# Mutating a nanobody against a LuxR-type HTH protein

The target was an HTH luxR-type domain-containing protein from unclassified Candidatus Gastranaerophilales.

Target sequence: MATKLTKREFDILMRACWSDADTANQLNLAPTTVRNYWVALFRKLQVNNKAMAAIKAMRLGLISIYHFII

Starting nanobody, numbered sequentially along the chain: QVQLVESGGGLVQAGGSLRLACIASGRTDDIVVAAWFRQAPGKEREFVAAIRWIGRGTYYGESVKGRFTISRDNAKNTVYLQMNRLKPEDTAVYFCAADTAYLIRPSRPKDYDFWGQGTQVTVSS

Modelled complex:
Amino acid sequence: MATKLTKREFDILMRACWSDADTANQLNLAPTTVRNYWVALFRKLQVNNKAMAAIKAMRLGLISIYHFII
Amino acid sequence: QVQLVESGGGLVQAGGSLRLACIASGRTDDIVVAAWFRQAPGKEREFVAAIRWIGRGTYYGESVKGRFTISRDNAKNTVYLQMNRLKPEDTAVYFCAADTAYLIRPSRPKDYDFWGQGTQVTVSS
Repeated sequence: MATKLTKREFDILMRACWSDADTANQLNLAPTTVRNYWVALFRKLQVNNKAMAAIKAMRLGLISIYHFII
Repeated sequence: QVQLVESGGGLVQAGGSLRLACIASGRTDDIVVAAWFRQAPGKEREFVAAIRWIGRGTYYGESVKGRFTISRDNAKNTVYLQMNRLKPEDTAVYFCAADTAYLIRPSRPKDYDFWGQGTQVTVSS
């Protein structure tokens, strides 16, 4: 059972408001790699979309609304 | 790569206060969560408190809520546990733990990779 987010997964989560392409460009990743990180995040947070991932992470205390990158 | 050393344990009368410190060394820039756990003889390890570097931030076990406060000092790579209104049932070895990943459940001891050796706290009646 998933118990941790990695540093890279957290970097991706911080950019929940961005497209996968923009995230990939800023983090120097392929867009498919960003998508794979979102699949892992959805599984670990037990959600099925970015909006729910952001809300769940805030409710768990993993991140505050001010730490999302806009 | 991360070493943790606890200090501040000792003998104190019931109703008294004690402040524990957990000093981190090594690759401390990567730490994002720390916690205190305690274990009395013959008992399972119990969650006391945790603090996250980012997000909302402090968590307490039910038996210590309102009496204990966890805090950190970034400049000193140190996490503190202020223990007030101590009771004999607070007697235990107190362990500092930390991790470099973002723990979903900071109260679970098995999720922490780095541990101190423990410091004894004894509360006499």

All structures and binding effects here were computed predictions, and none was measured.

## 1. V32T

Val32 in the nanobody's CDR1 only grazed target Lys7. Introduced into the starting design, V32T produced no net change in predicted binding. The threonine, similar in size but more polar, made no lasting contact, which suggested a peripheral position. The starting design remained the baseline.

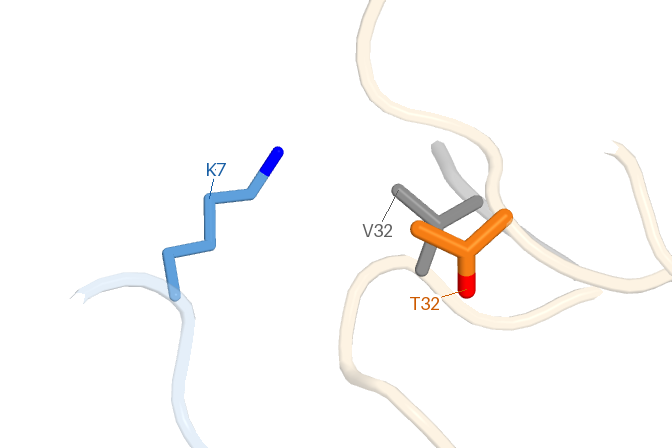
V32T beside target Lys7, with the old side chain in gray, the new one in orange and the target in blue. Each close-up shows one of several predicted models, with close polar atoms joined by dashes; the text goes by what most predictions agree on, which may be fewer bonds.

## 2. G55F and Y59F

In CDR2, Gly55 brushed target Gly61, Ile63, Ser64 and His67, while Tyr59 hydrogen-bonded to the backbone of target Leu60. According to the prediction, G55F with Y59F made the binder no better or worse at holding the target.

Phe55 rested against target Leu62, Ile63 and His67. Phe59, lacking the hydroxyl, lost the hydrogen bond and lay against target Gly61. A gain and a loss may have cancelled, and neither mutation was kept.

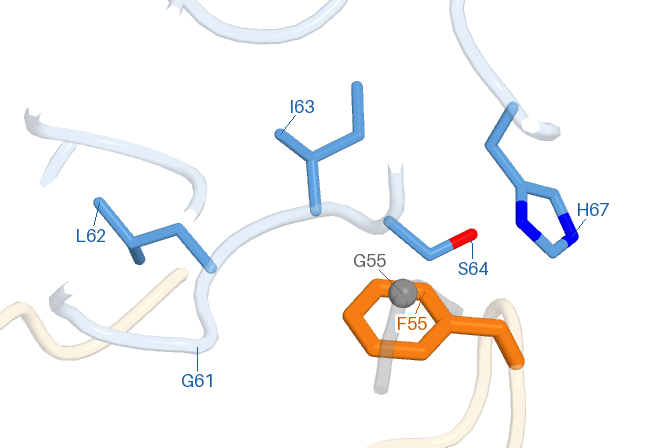
G55F near target Gly61 to Ser64 and His67, with the old binder laid onto the new pose.

## 3. D111Y

Asp111 in CDR3 sat against target Thr3 and made a backbone hydrogen bond to target Lys4. D111Y amounted to a large downgrade in predicted binding. The candidate could not be placed reliably on the target, so its contacts were unknown. A bulky ring may have fitted poorly where a small acid had sat near a lysine.

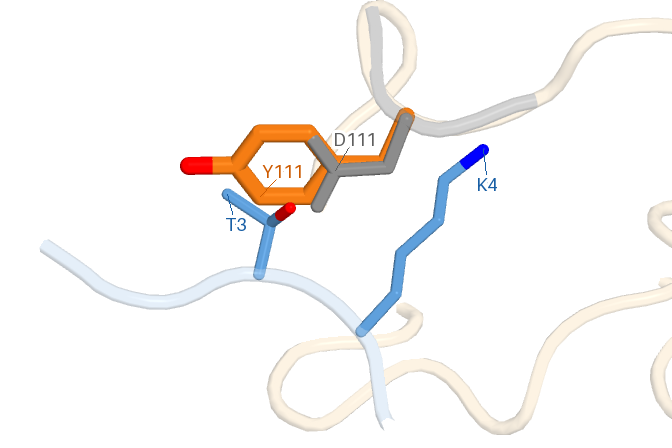
D111Y beside target Thr3 and Lys4.

## 4. R52N

Arg52 in CDR2 hydrogen-bonded to the backbone of target Gly61 and lay along Gly61 and Leu62. Put into the baseline, R52N produced a large loss in modelled binding.

Asn52 only skimmed target Leu62, probably being too short to reach the backbone. Binder Arg56 picked up target His67, and binder Tyr59 moved its hydrogen bond from target Leu60 to Gly61, but these shifts did not compensate.

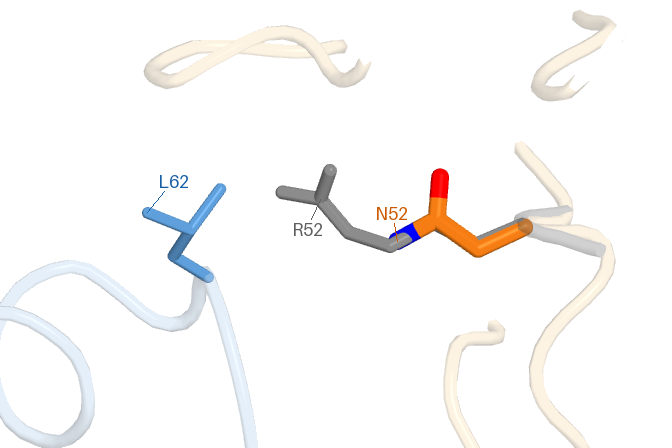
R52N near target Leu62, with the old binder laid onto the new pose.

## 5. L103K

Leu103 in CDR3 leaned on target Lys4. The prediction had L103K making the binder far worse at holding the target, and no trustworthy pose emerged. The mutation put a positive charge in place of a nonpolar neighbour of Lys4, so repulsion was a plausible cause.

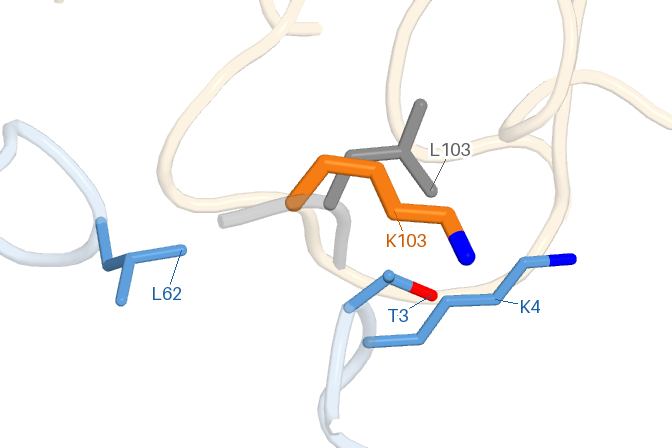
L103K laid onto the earlier pose, with target Thr3, Lys4 and Leu62.

## 6. G57R

Gly57 in CDR2 had no consistent contact with the target. G57R came out as an upgrade to predicted binding. Arg57 reached target Gly61, so the long side chain probably extended the patch already held by binder Arg52. No salt bridge appeared, leaving the role of its charge unclear. This candidate became the baseline.

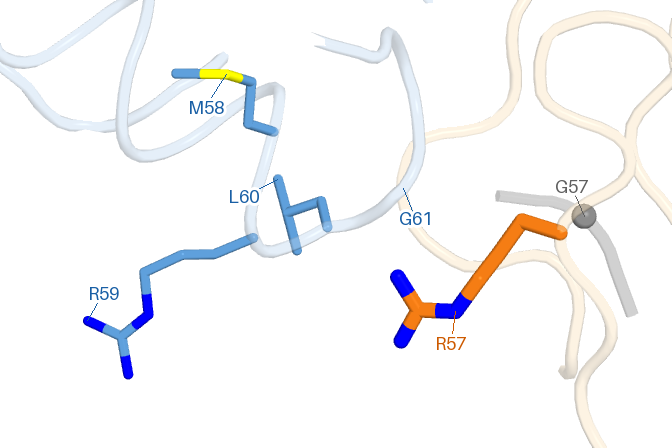
G57R with target Met58, Arg59, Leu60 and Gly61.

## 7. G55Y and R57M

Binder Gly55 lightly touched target His67, and the new Arg57 rested on target Gly61. Introduced together, G55Y and R57M produced a loss in computed binding.

Tyr55 met target Ile63 and His67, Met57 kept the Gly61 contact, and binder Tyr59 switched its hydrogen bond from target Leu60 to Gly61. The ring may have nudged the loop, or arginine's polar end may have mattered. The baseline kept Gly55 and Arg57.

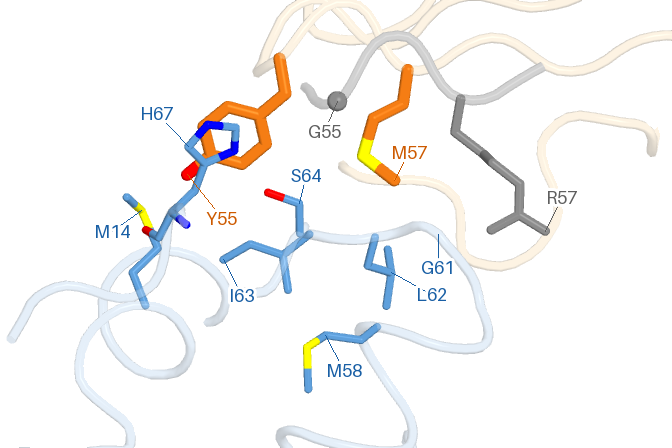
G55Y and R57M near target residues including Gly61, Ile63 and His67.

## 8. R52V

Binder Arg52 still bonded to the backbone of target Gly61 and contacted Leu62. According to the prediction, R52V left the binder far worse at holding the target.

Val52 made no stable contact. Binder Val32 and Ile54 gained contacts with target Lys7 and Met14, respectively, and binder Tyr59 again traded Leu60 for Gly61. Like asparagine, valine apparently lacked the reach to replace arginine.

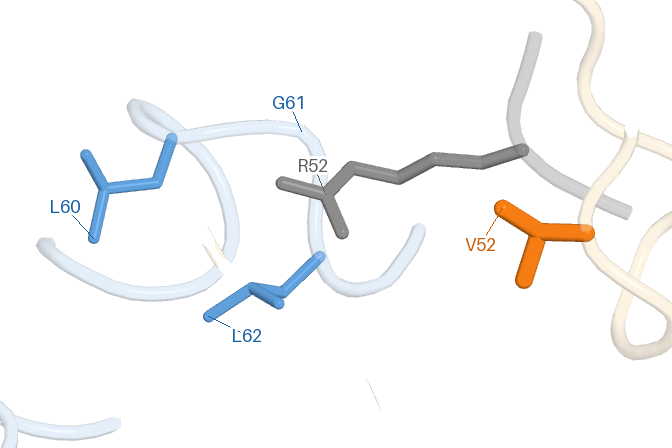
R52V beside target Leu60, Gly61 and Leu62.

## 9. V32I and R52M

Binder Val32 sat at the edge of target Lys7, while Arg52 engaged target Gly61 and Leu62. V32I with R52M was a large predicted downgrade, with no dependable pose to inspect.

The two effects could not be separated, but the earlier Arg52 replacements made R52M the likelier cause. Methionine is fairly long, yet it cannot donate arginine's hydrogen bonds.

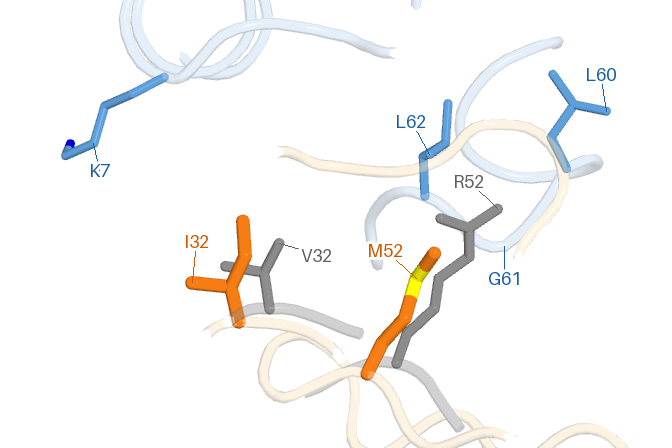
R52M and V32I with target Lys7, Leu60, Gly61 and Leu62.

## 10. Y59L and T100A

Binder Tyr59 bonded to the backbone of target Leu60, and Thr100 in CDR3 grazed target Lys7. In the baseline, Y59L with T100A produced a large loss in predicted binding.

Leu59 had no persistent contact, whereas Ala100 still brushed Lys7. That hinted at position 59, without isolating it. Phe59 had been tolerated alongside G55F, so the aromatic ring may have counted for more than the hydroxyl.

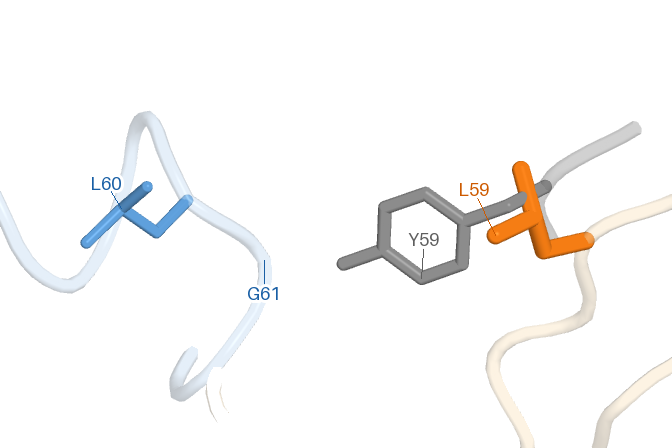
Y59L beside target Leu60 and Gly61.

## 11. D99K

Asp99 in CDR3 formed a salt bridge with target Lys4. D99K was predicted to make the binder much worse at holding the target. The modelled complex was too uncertain to read, but reversing the charge presumably turned an attraction into a repulsion.

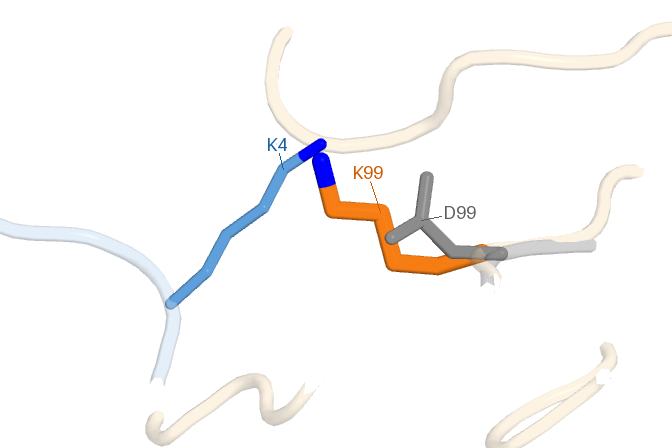
D99K laid onto the earlier pose, next to target Lys4.

## 12. D99E and I104V

Binder Asp99 paired with target Lys4. Ile104, also in CDR3, shared a backbone-to-backbone hydrogen bond with target Thr3 and touched Thr3 and Lys44. Together, D99E and I104V were a large downgrade to modelled binding.

Glu99 kept the salt bridge, and Val104 kept the hydrogen bond while contacting target Met1, Thr3 and Leu60. These contacts did not explain the loss, and neither mutation could be blamed alone.

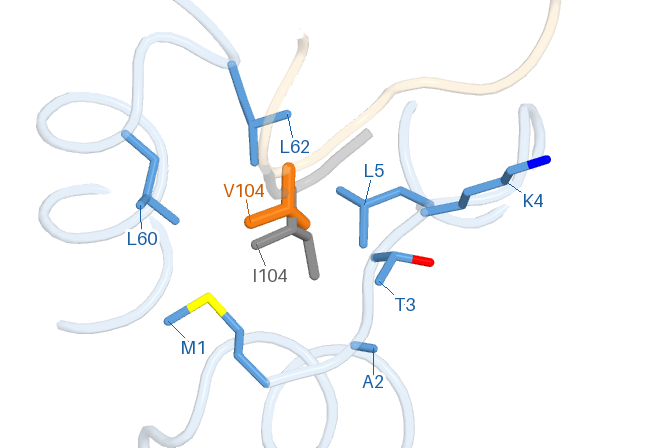
I104V with target Met1 to Leu5, Leu60 and Leu62.

## 13. I54F and I104L

Ile54 in CDR2 lay against target Phe10 and His67, and binder Ile104 against target Thr3 and Lys44. Added to the baseline, I54F and I104L produced a gain in predicted binding.

Phe54 kept both partners and added target Met14 and Ile63. Leu104 retained the backbone bond to Thr3 and fitted against target Thr3, Lys4, Leu5 and Leu60. Both may have covered nonpolar surface better, though their separate contributions were unknown. Both were carried forward.

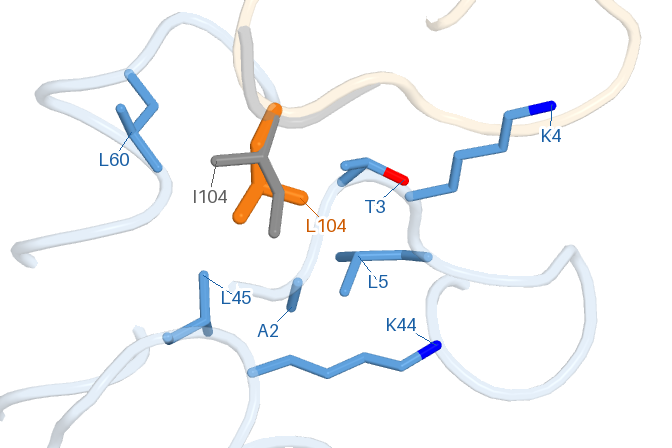
I104L among target residues including Thr3, Lys4, Leu5, Lys44 and Leu60.

## 14. L104H and D111E

Binder Leu104 contacted target Thr3 to Leu5 and Leu60, while binder Asp111 engaged Thr3 and Lys4. By the prediction, L104H with D111E made the binder far worse at holding the target.

No reliable pose was found. A polar ring may have suited the leucine's site poorly, or the longer acid may have disturbed CDR3. Neither was kept.

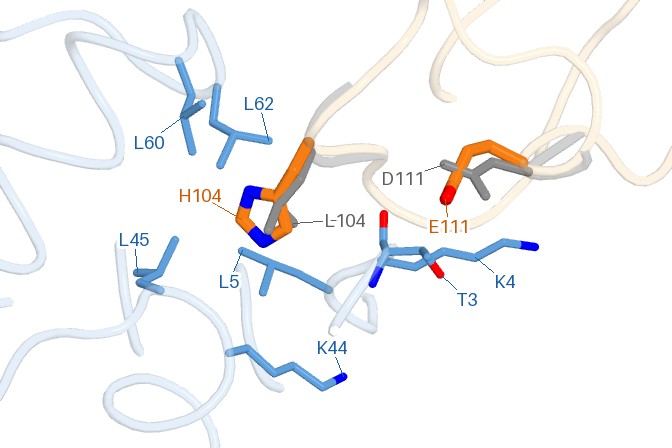
L104H and D111E laid onto the earlier pose, near target residues including Thr3, Lys4, Leu5 and Leu60.

## 15. A101E

Ala101 in CDR3 touched target Lys4. A101E counted as an upgrade to computed binding. Glu101 kept that contact and extended to target Thr6. Extra surface and a negative charge near the target's lysines could both have helped, although no new salt bridge was seen. The mutation joined the baseline.

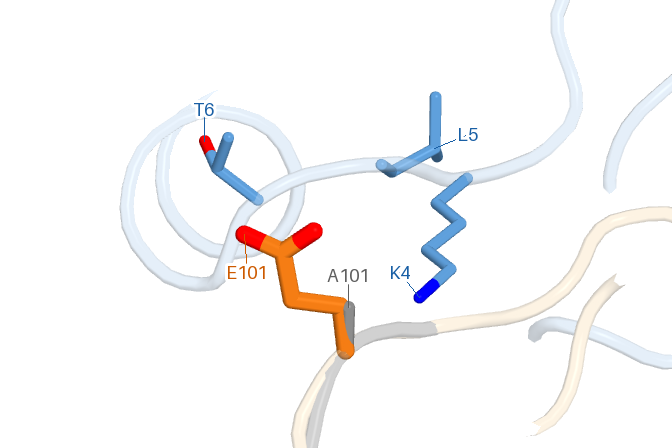
A101E beside target Lys4, Leu5 and Thr6.

## 16. F54W

Binder Phe54 nestled among target Phe10, Met14, Ile63 and His67. Introduced into the baseline, F54W produced a loss in predicted binding.

Trp54 kept only a glancing contact with His67, although binder Leu104 regained contact with target Lys4. A site that accepted isoleucine and phenylalanine was probably too tight for the larger indole, and Phe54 stayed.

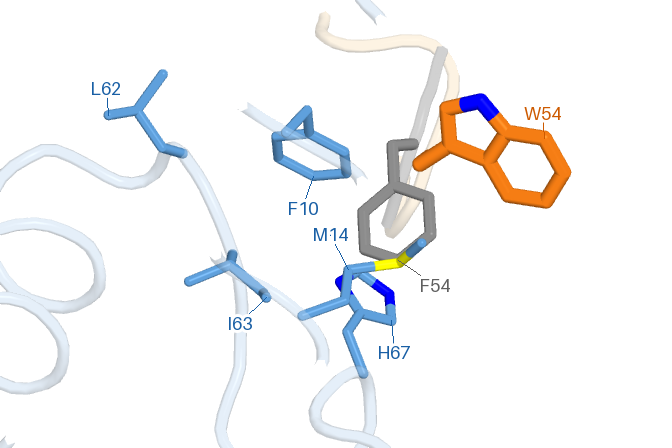
F54W with target Phe10, Met14, Leu62, Ile63 and His67.

## What the predictions favored

The best design was candidate 15, carrying I54F, G57R, A101E and I104L. Its interface was confidently modelled, and it was predicted to bind far better than the start.

Final sequence: QVQLVESGGGLVQAGGSLRLACIASGRTDDIVVAAWFRQAPGKEREFVAAIRWFGRRTYYGESVKGRFTISRDNAKNTVYLQMNRLKPEDTAVYFCAADTEYLLRPSRPKDYDFWGQGTQVTVSS

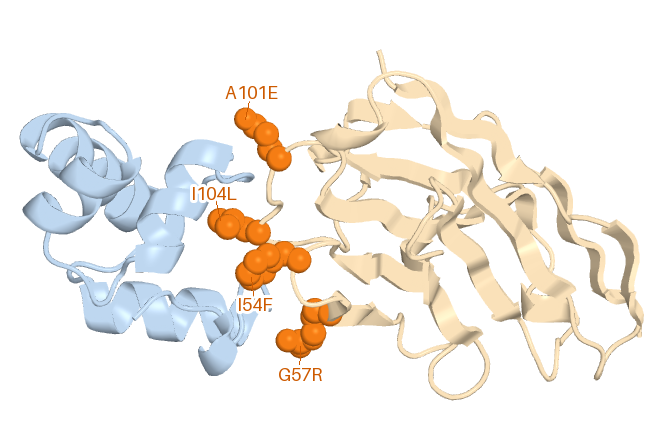
The final complex, with the target in pale blue, the binder in pale orange and the side chains that differ from the start as orange spheres.

Around target Lys4 and Lys7, the predictions favored acidic binder residues. Asp99 and Asp113 formed salt bridges with Lys4, Asp30 formed one with Lys7, and Glu101 and Asp111 also contacted Lys4. Binder Tyr102 and Leu104 paired backbone to backbone with target Leu5 and Thr3. The Tyr102 side chain lay against target Lys7 and Phe10, and nonpolar Leu103 against Lys4.

In CDR2, they favored Arg52 and Tyr59 as hydrogen-bond donors to the target backbone at Leu60 and Gly61, with Arg57 alongside. Position 54 suited a hydrophobic side chain about the size of phenylalanine, facing target Phe10, Met14, Ile63 and His67.

The predictions argued against replacing binder Arg52, putting lysine at 99 or 103, or putting a bulky Trp at 54 or Tyr at 111. Leu59, Glu99, Val104, His104, Glu111 and the Tyr55/Met57 pair were also suspect, but appeared only in double mutants, so their individual effects remained open.